Designing an antibody against a DUF2188 domain

The target was a DUF2188 domain-containing protein, and the sequence used may be just one domain of it. Its site spanned a strand carrying aromatic side chains, a helix, and neighbouring strands and loops dotted with acidic residues. The binder was an antibody Fv. Nothing was measured in a lab: the structures were computed, and each effect was judged by how a prediction model rated the interface.

Target sequence: MKKKLDDVWTVVYKDHDEEPMAFSYYSKTDAEIAKQTIEKSNGTQLVNEKEEVVGHIHLDWVYLIQGRLIKTD

Starting design: VH: QVQLQQSGAELVKPGASVKLSCKASGYTSTSYYINWVRQRPEQGLEWIGWIYTKYGITQYNEKFKGKATLTTDTSSSTAYMQLSRLTSEDSAVYFCARHIGRNYDLYWGQGTLVTVSA VL: DIVMTQSPATLSVTPGDRVSLSCRASQSISHYLHWYQQKSHESPRLLIKYASTRASGIPSRFSGSGSGSDFTLSINSVEPEDVGVYYCQNNFSPHWTFGAGTKLELK

A model of the two together, with the target as the first chain:
Amino acid sequence: MKKKLDDVWTVVYKDHDEEPMAFSYYSKTDAEIAKQTIEKSNGTQLVNEKEEVVGHIHLDWVYLIQGRLIKTD
Amino acid sequence: QVQLQQSGAELVKPGASVKLSCKASGYTSTSYYINWVRQRPEQGLEWIGWIYTKYGITQYNEKFKGKATLTTDTSSSTAYMQLSRLTSEDSAVYFCARHIGRNYDLYWGQGTLVTVSA
Amino acid sequence: DIVMTQSPATLSVTPGDRVSLSCRASQSISHYLHWYQQKSHESPRLLIKYASTRASGIPSRFSGSGSGSDFTLSINSVEPEDVGVYYCQNNFSPHWTFGAGTKLELK
């Protein structure tokens, strides 16, 4: 069916110091890899262009959700 | 002022690999997208993929999976794209483009010419 | 992927003309549509973001309209420096997709 919407897999997460964010993929596998990559970054130090430590990654939560592109007529 | 500086032109033989760079300057954020776009001679724009620098996560156009590999070095504010197993069809200008997620103030690098010739 | 179709392919104009460039998406993309200008031998430049918002530093003669699947870039009085190729781009789906471009040239 040419008008059937694609499944979209979205990684949603909250860094303690930032607003929630999301990354969307057509592939569940790619979304799972992105989720794992974000999770593994927890605790990593953040440095600026002067190589000074300005903080660290502190994740409150990370989720993978299934959705679809919304058709708006 | 935000500026993207791309590496210099490449002249290579079929089968080779190249690694292109895109260095961001004039910006204090370490969290942004770098998109890569190909433009073959007298043709339009083709999206290759993006990398989000904070986590190093990527998304690829399926056409470029196995051809392009995106990486980043946040300590030097540089994003890289490696192109492998080059053929004459890969001869093109390759652009990087930077934006922050919710603030779509998109900036483009000057482009890197890759010429694949026997 | 969402296919973006631009028309016309080439538009020949005289300075001062009012022109409209069309972009159609193969499905609704709401307002997640951006317009770019590319002059000869240069990088693309963001003109309009989110269908209708001019990017920083873009002259007011450029405007964008539309939503859903039909979009228009308008130049209310073309200047010689506007010669180039104009691309629309879908940003609704996980992958960017570009139209083939409309070439704007002087008669």

Numbering runs sequentially along each chain. H: and L: mark the antibody's heavy and light chains, and residues without a prefix belong to the target.

In the starting model, CDR-H2 lay across strand residue F23 and helix residues A34, T37 and I38, while CDR-L3 met the stretch from S24 to Y26. Each round made one or more changes to the running best, at first the starting design, and was compared with it.

Round 1. H:Y33->L/H:I57->Y/H:R102->S/L:S93->D was expected to hurt badly and was dropped. H:Y33 had rested on F23, and H:I57 had sat among F23, A34, T37 and I38, while the other two positions had little or no contact. The variant could not be placed reliably on the target, and this round alone could not say which change was responsible.

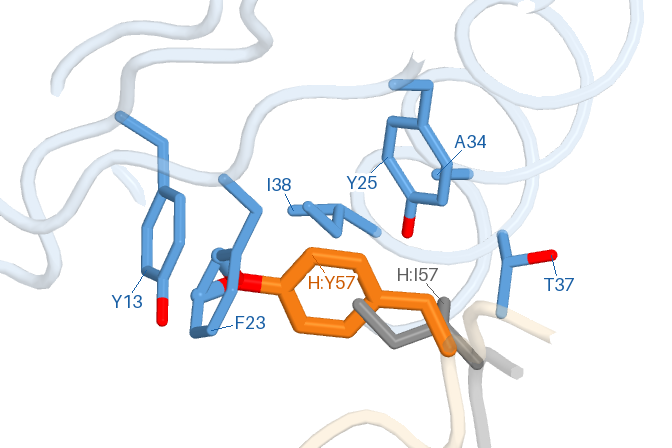
H:I57->Y near Y13, F23, Y25, A34, T37 and I38, with the old side chain gray, the new one orange and the target's residues blue. Each close-up shows one of several predicted models, with close polar atoms joined by dashes; the text follows the consensus of the predictions, so the two can differ.

Round 2. L:H95->R came out far behind in the prediction. The histidine had lain against Y26, which the arginine only grazed. Elsewhere, H:Y55 lost its hydrogen bond to Y13 and its contact with S41, and L:P94 left S24, although the heavy chain picked up L46 and N48. A compact ring probably suited Y26 better than a long, charged chain, and the histidine stayed.

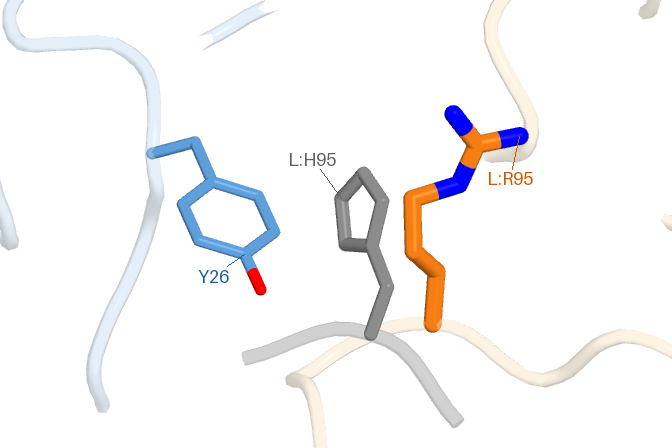
L:H95->R beside the target's Y26.

Round 3. With H:Y27->Q/H:Y55->V, the design fell behind in the prediction, so neither change was kept. Position H:27 only brushed E49 before and after. Valine at H:55 still touched I38 and S41, but lost the tyrosine's hydrogen bond to Y13 and its packing against Y13 and the target's I57. That shorter reach was the likelier cause, though it was not tested alone.

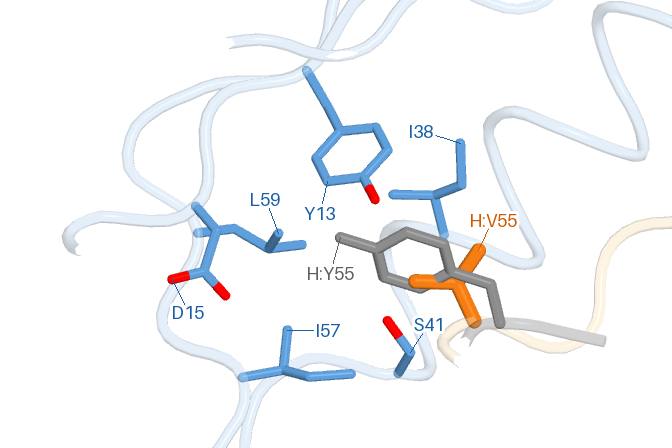
H:Y55->V with Y13, D15, I38, S41, I57 and L59 of the target.

Round 4. H:Y52->F/H:K54->N was expected to do serious harm and was discarded. H:Y52 had covered M21 and F23, and H:K54 had formed salt bridges with D15 and E18. No dependable model of the complex emerged. Phenylalanine keeps the ring, whereas asparagine gives up both charge and length, so chemistry pointed to the lysine as the greater loss.

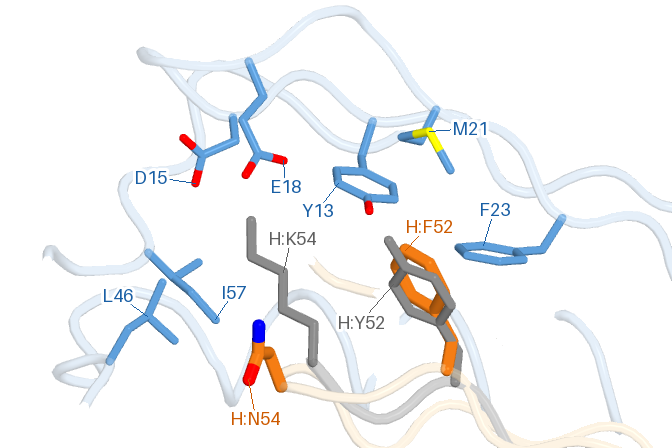
H:Y52->F/H:K54->N, shown with Y13, D15, E18, M21, F23, L46 and I57.

Round 5. On its own, H:K54->E put the design far behind in the prediction, and the lysine was retained. Glutamate would set a negative charge beside D15 and E18, turning attraction into repulsion. The variant found no convincing position on the target, which supported the idea that this acidic patch needed a positive partner.

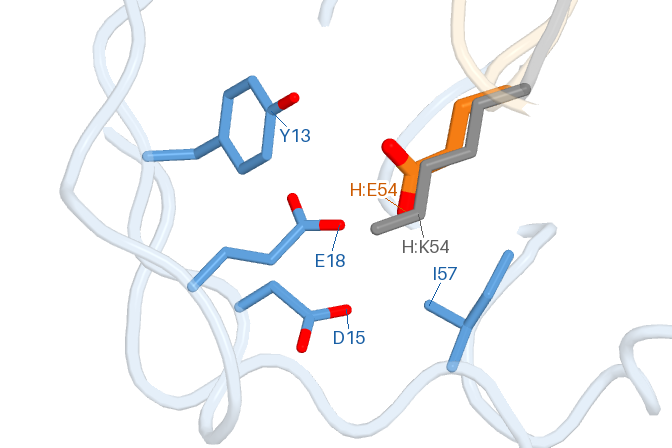
H:K54->E laid onto the earlier design's pose, near Y13, D15, E18 and I57.

Round 6. The single change H:I57->Y was expected to hurt a great deal and was rejected. Isoleucine had fitted between F23 and the helix face of A34, T37 and I38, and with tyrosine the model could not settle on a complex. The ring was probably too large for that gap. This change could by itself have accounted for round 1.

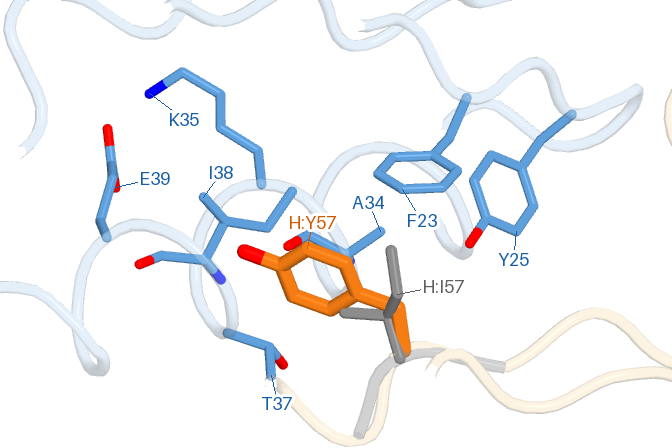
H:I57->Y laid onto the earlier design's pose, among F23, Y25, A34, K35, T37, I38 and E39.

Round 7. H:Y27->I/H:W50->Y/H:Y55->N/L:S28->R finished far behind in the prediction and was set aside. H:Y27 and L:S28 had been marginal, skimming E49 and T72, but H:W50 had leaned on F23 and H:Y55 had reached from Y13 to the helix. Two interface rings were altered together, and with no trustworthy placement their effects could not be separated.

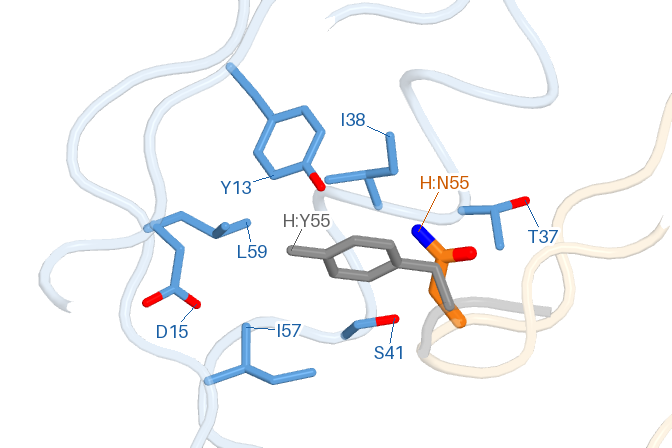
H:Y55->N laid onto the earlier design's pose, with Y13, D15, T37, I38, S41, I57 and L59.

Round 8. H:I57->V/H:R102->L came out about level in the prediction, leaving the running best unchanged. Valine gave up A34 but held F23, T37 and I38, and neither residue at H:102 engaged the target consistently. Nearby, H:Y55 lost S41, while the heavy chain gained contacts with L46, N48 and E49. The gap beside F23 appeared to tolerate a slightly smaller branched side chain.

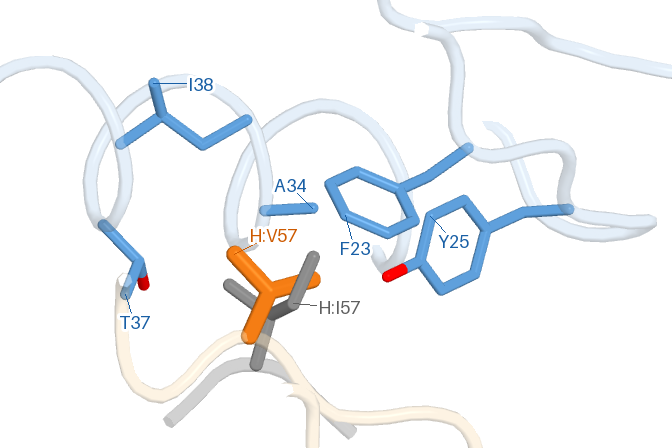
H:I57->V next to F23, Y25, A34, T37 and I38.

Round 9. H:Y55->N, made alone, was expected to hurt severely and was not adopted. The tyrosine's contacts with Y13, I38, S41 and the target's I57 gave way to a complex too uncertain to read. Asparagine can form hydrogen bonds but offers little nonpolar surface. Together with the valine of round 3, this suggested that the position needed a large ring.

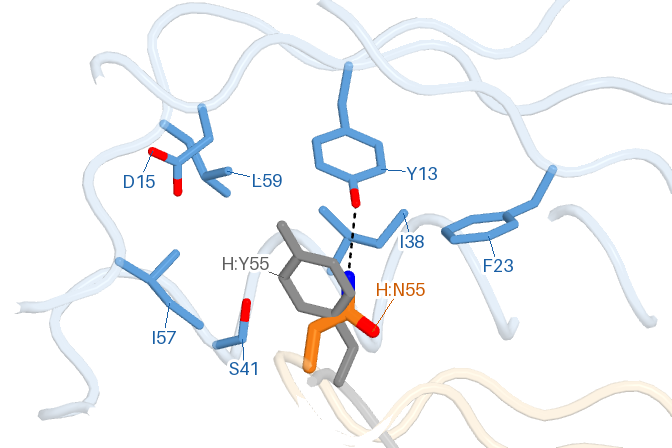
H:Y55->N amid the target's Y13, D15, F23, I38, S41, I57 and L59.

Round 10. H:Y33->L came out ahead in the prediction and became the running best. Leucine met F23, as tyrosine had, so the visible differences lay elsewhere: H:W50 gained Y25, H:R102 formed a salt bridge with E19, and H:Y55 lost its hydrogen bond to Y13. The smaller side chain may have let the surrounding loops settle differently in this design. The bond to Y13 was apparently dispensable.

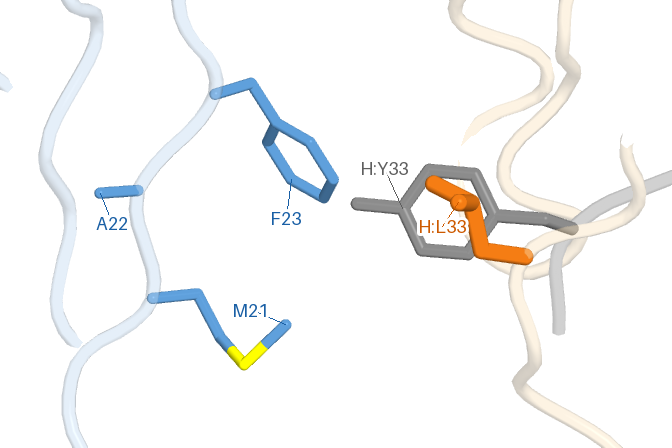
H:Y33->L alongside M21, A22 and F23.

Round 11. H:I57->L/H:Q59->Y was expected to hurt and was not carried forward. Leucine touched the same residues as isoleucine. Tyrosine at H:59 stayed against Y25, but hydrogen-bonded to the backbone of Y26 where glutamine had used that of S24. Either leucine's different branching or the moved bond could have mattered, and such similar contacts did not settle it.

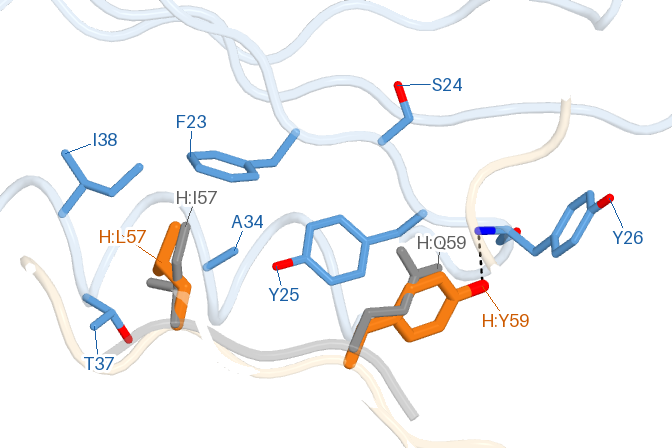
H:I57->L/H:Q59->Y with F23, S24, Y25, Y26, A34, T37 and I38.

Round 12. H:I57->V/H:G101->R/H:L106->I/L:F92->Y moved ahead in the prediction, and all four changes entered the running best. L:Y92 kept the phenylalanine's contact with L69, added the target's L5 and made a backbone hydrogen bond to K71. H:V57 held F23 and A34 but left T37 and I38, H:R101 just reached D73, and H:106 remained out of contact. H:Y55 gained a hydrogen bond to D15, while the E19 salt bridge and the contact between L:P94 and V8 disappeared. Closer engagement of the target's C-terminal tail may have helped, but no single change could be credited.

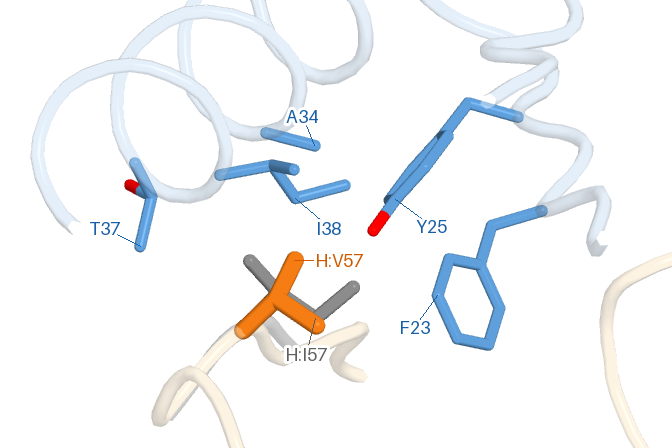
H:I57->V, shown with F23, Y25, A34, T37 and I38.

Round 13. The prediction put H:R102->I/L:Y32->S/L:Y92->F/L:H95->Y far behind, and the set was dropped. Serine at L:32 lost K71, phenylalanine at L:92 kept L69 but lost L5 and the bond to K71, and H:102 no longer brushed D73. Tyrosine at L:95 still lay against Y26. The losses clustered on the target's tail, again suggesting that it mattered, though the blame could not be divided.

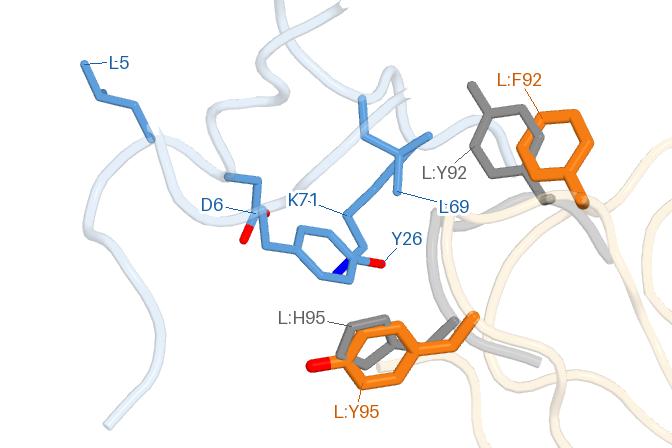
L:Y92->F/L:H95->Y near the target's L5, D6, Y26, L69 and K71.

Round 14. H:Y52->F was expected to make little difference, and the running best kept its tyrosine. Phenylalanine stayed on F23 and let go of M21, so the hydroxyl seemed to add little. This also made H:K54->N the stronger suspect in round 4, although that round had used an earlier design.

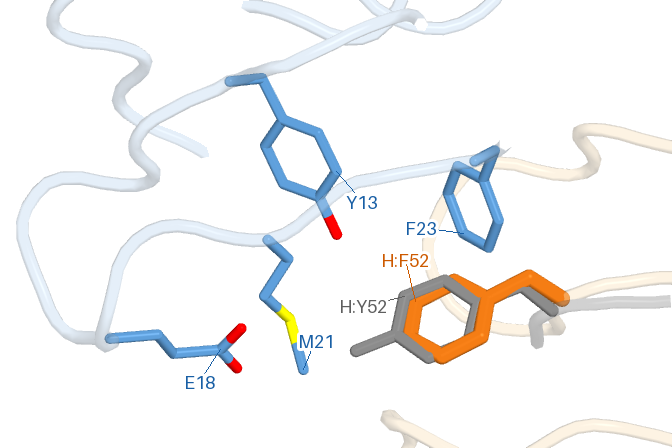
H:Y52->F beside Y13, E18, M21 and F23.

Round 15. H:S31->D/H:Y55->G/H:T58->A/L:Y92->L trailed by a wide margin in the prediction and was discarded. The complex could not be modelled with confidence, but the old contacts suggested several problems. Aspartate put a like charge where H:S31 had hydrogen-bonded to E18, glycine removed the H:Y55 ring and its bond to D15, and leucine replaced the ring against L5 and L69. H:T58 had bonded to Y25 through backbone, which alanine could in principle preserve.

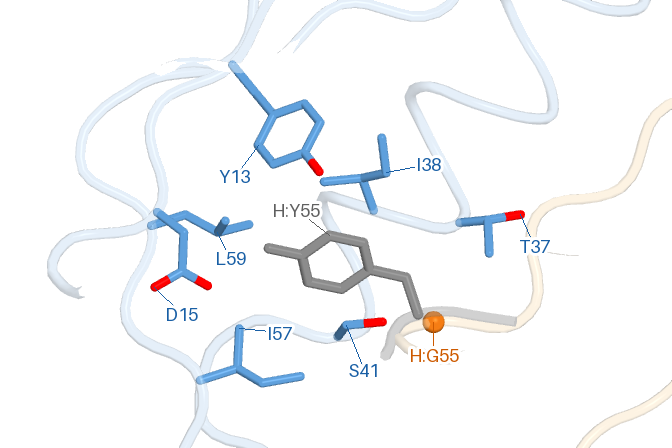
H:Y55->G laid onto the earlier design's pose, with Y13, D15, T37, I38, S41, I57 and L59.

Round 16. H:S31->R/H:V57->W was expected to hurt heavily, so both were left out. Serine had bonded to E18 and valine had nestled against F23 and A34, but the variant had no reliable position. Arginine might in principle suit E18, whereas tryptophan is even bulkier than the tyrosine of round 6. Crowding at H:57 was therefore the likelier explanation.

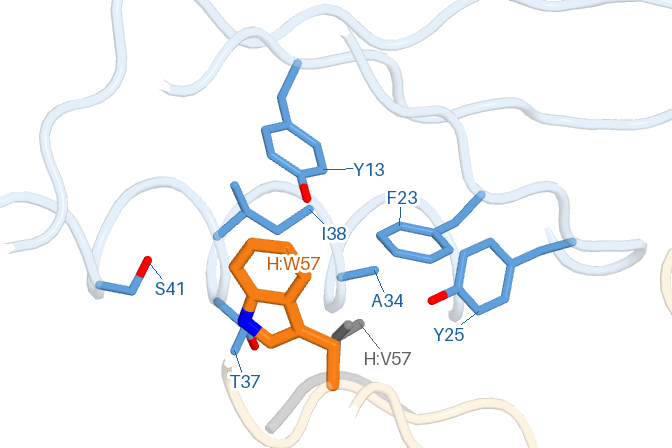
H:V57->W among Y13, F23, Y25, A34, T37, I38 and S41.

Round 17. H:V57->K/H:T58->I landed far behind in the prediction and was rejected. Lysine would bring a charge into the largely nonpolar gap by F23 and A34, and isoleucine might disturb the backbone bond from H:58 to Y25. Without a credible model of the complex, both explanations remained inferences.

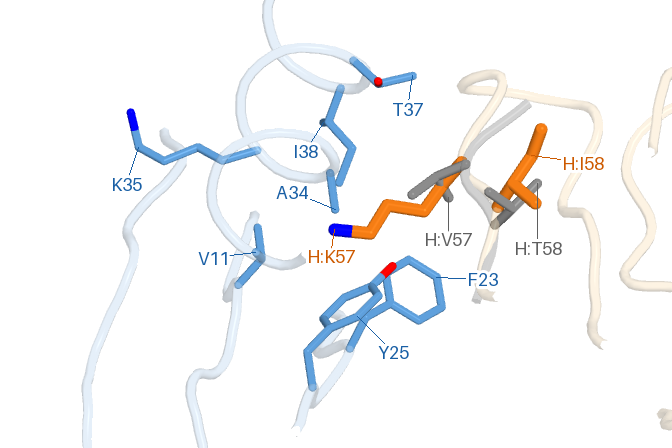
H:V57->K/H:T58->I laid onto the earlier design's pose, near V11, F23, Y25, A34, K35, T37 and I38.

Round 18. H:L33->Y/H:T53->V was expected to help and became the running best. Leucine had by then drifted almost clear of F23, and the restored tyrosine packed against it again. H:53 had no consistent target contact either way. H:G26 gained a backbone hydrogen bond to E49, H:K54 reached L46, and H:V57 traded A34 for T37. Since leucine had come out ahead in round 10, either the preference at H:33 depended on its surroundings or H:V53 helped indirectly, perhaps by shaping CDR-H2.

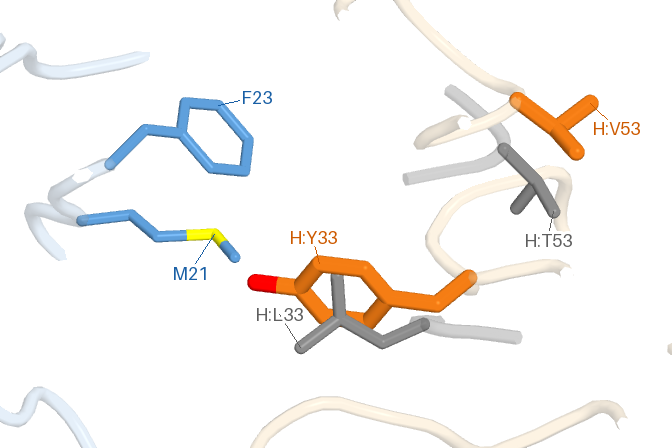
H:L33->Y/H:T53->V with the target's M21 and F23.

The best design overall was the one from round 18. It came out far ahead of the start in the prediction, with a confidently modelled interface, and differed from it by H:T53->V/H:I57->V/H:G101->R/H:L106->I/L:F92->Y.

Final design: VH: QVQLQQSGAELVKPGASVKLSCKASGYTSTSYYINWVRQRPEQGLEWIGWIYVKYGVTQYNEKFKGKATLTTDTSSSTAYMQLSRLTSEDSAVYFCARHIRRNYDIYWGQGTLVTVSA VL: DIVMTQSPATLSVTPGDRVSLSCRASQSISHYLHWYQQKSHESPRLLIKYASTRASGIPSRFSGSGSGSDFTLSINSVEPEDVGVYYCQNNYSPHWTFGAGTKLELK

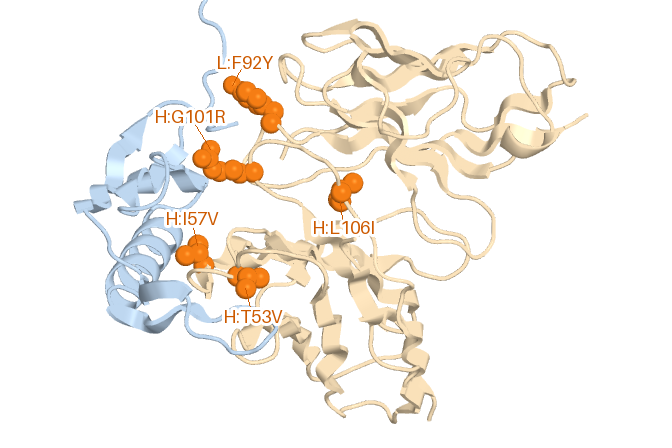
The whole final complex, with the target pale blue, the binder pale orange and the side chains that differ from the start as orange spheres.

For this target, the predictions favored a nonpolar cluster around F23, built mainly from CDR-H2. H:W50 and a ring at H:52, either tyrosine or phenylalanine, covered F23, joined by tyrosine or leucine at H:33 depending on context. The clearest preferences were a small branched side chain, isoleucine or valine, at H:57 against the helix, a large ring at H:55 spanning Y13 and I38, and a positive charge at H:54 facing D15 and E18.

Around that core, the favored designs kept histidine at L:95 against Y26, with L:P94 beside it and H:T58 and H:Q59 hydrogen-bonding along S24 and Y25. They also engaged the tail, with L:Y32 and L:Y92 against K71, and H:R101 bonding to the backbone of T72 in the final model, though evidence for these came only from combined changes.

The predictions argued most directly against an acid at H:54, a small polar residue at H:55, a bulky ring at H:57 and arginine at L:95. A charge at H:57 and removing the rings near K71 also looked unfavorable, with less certainty.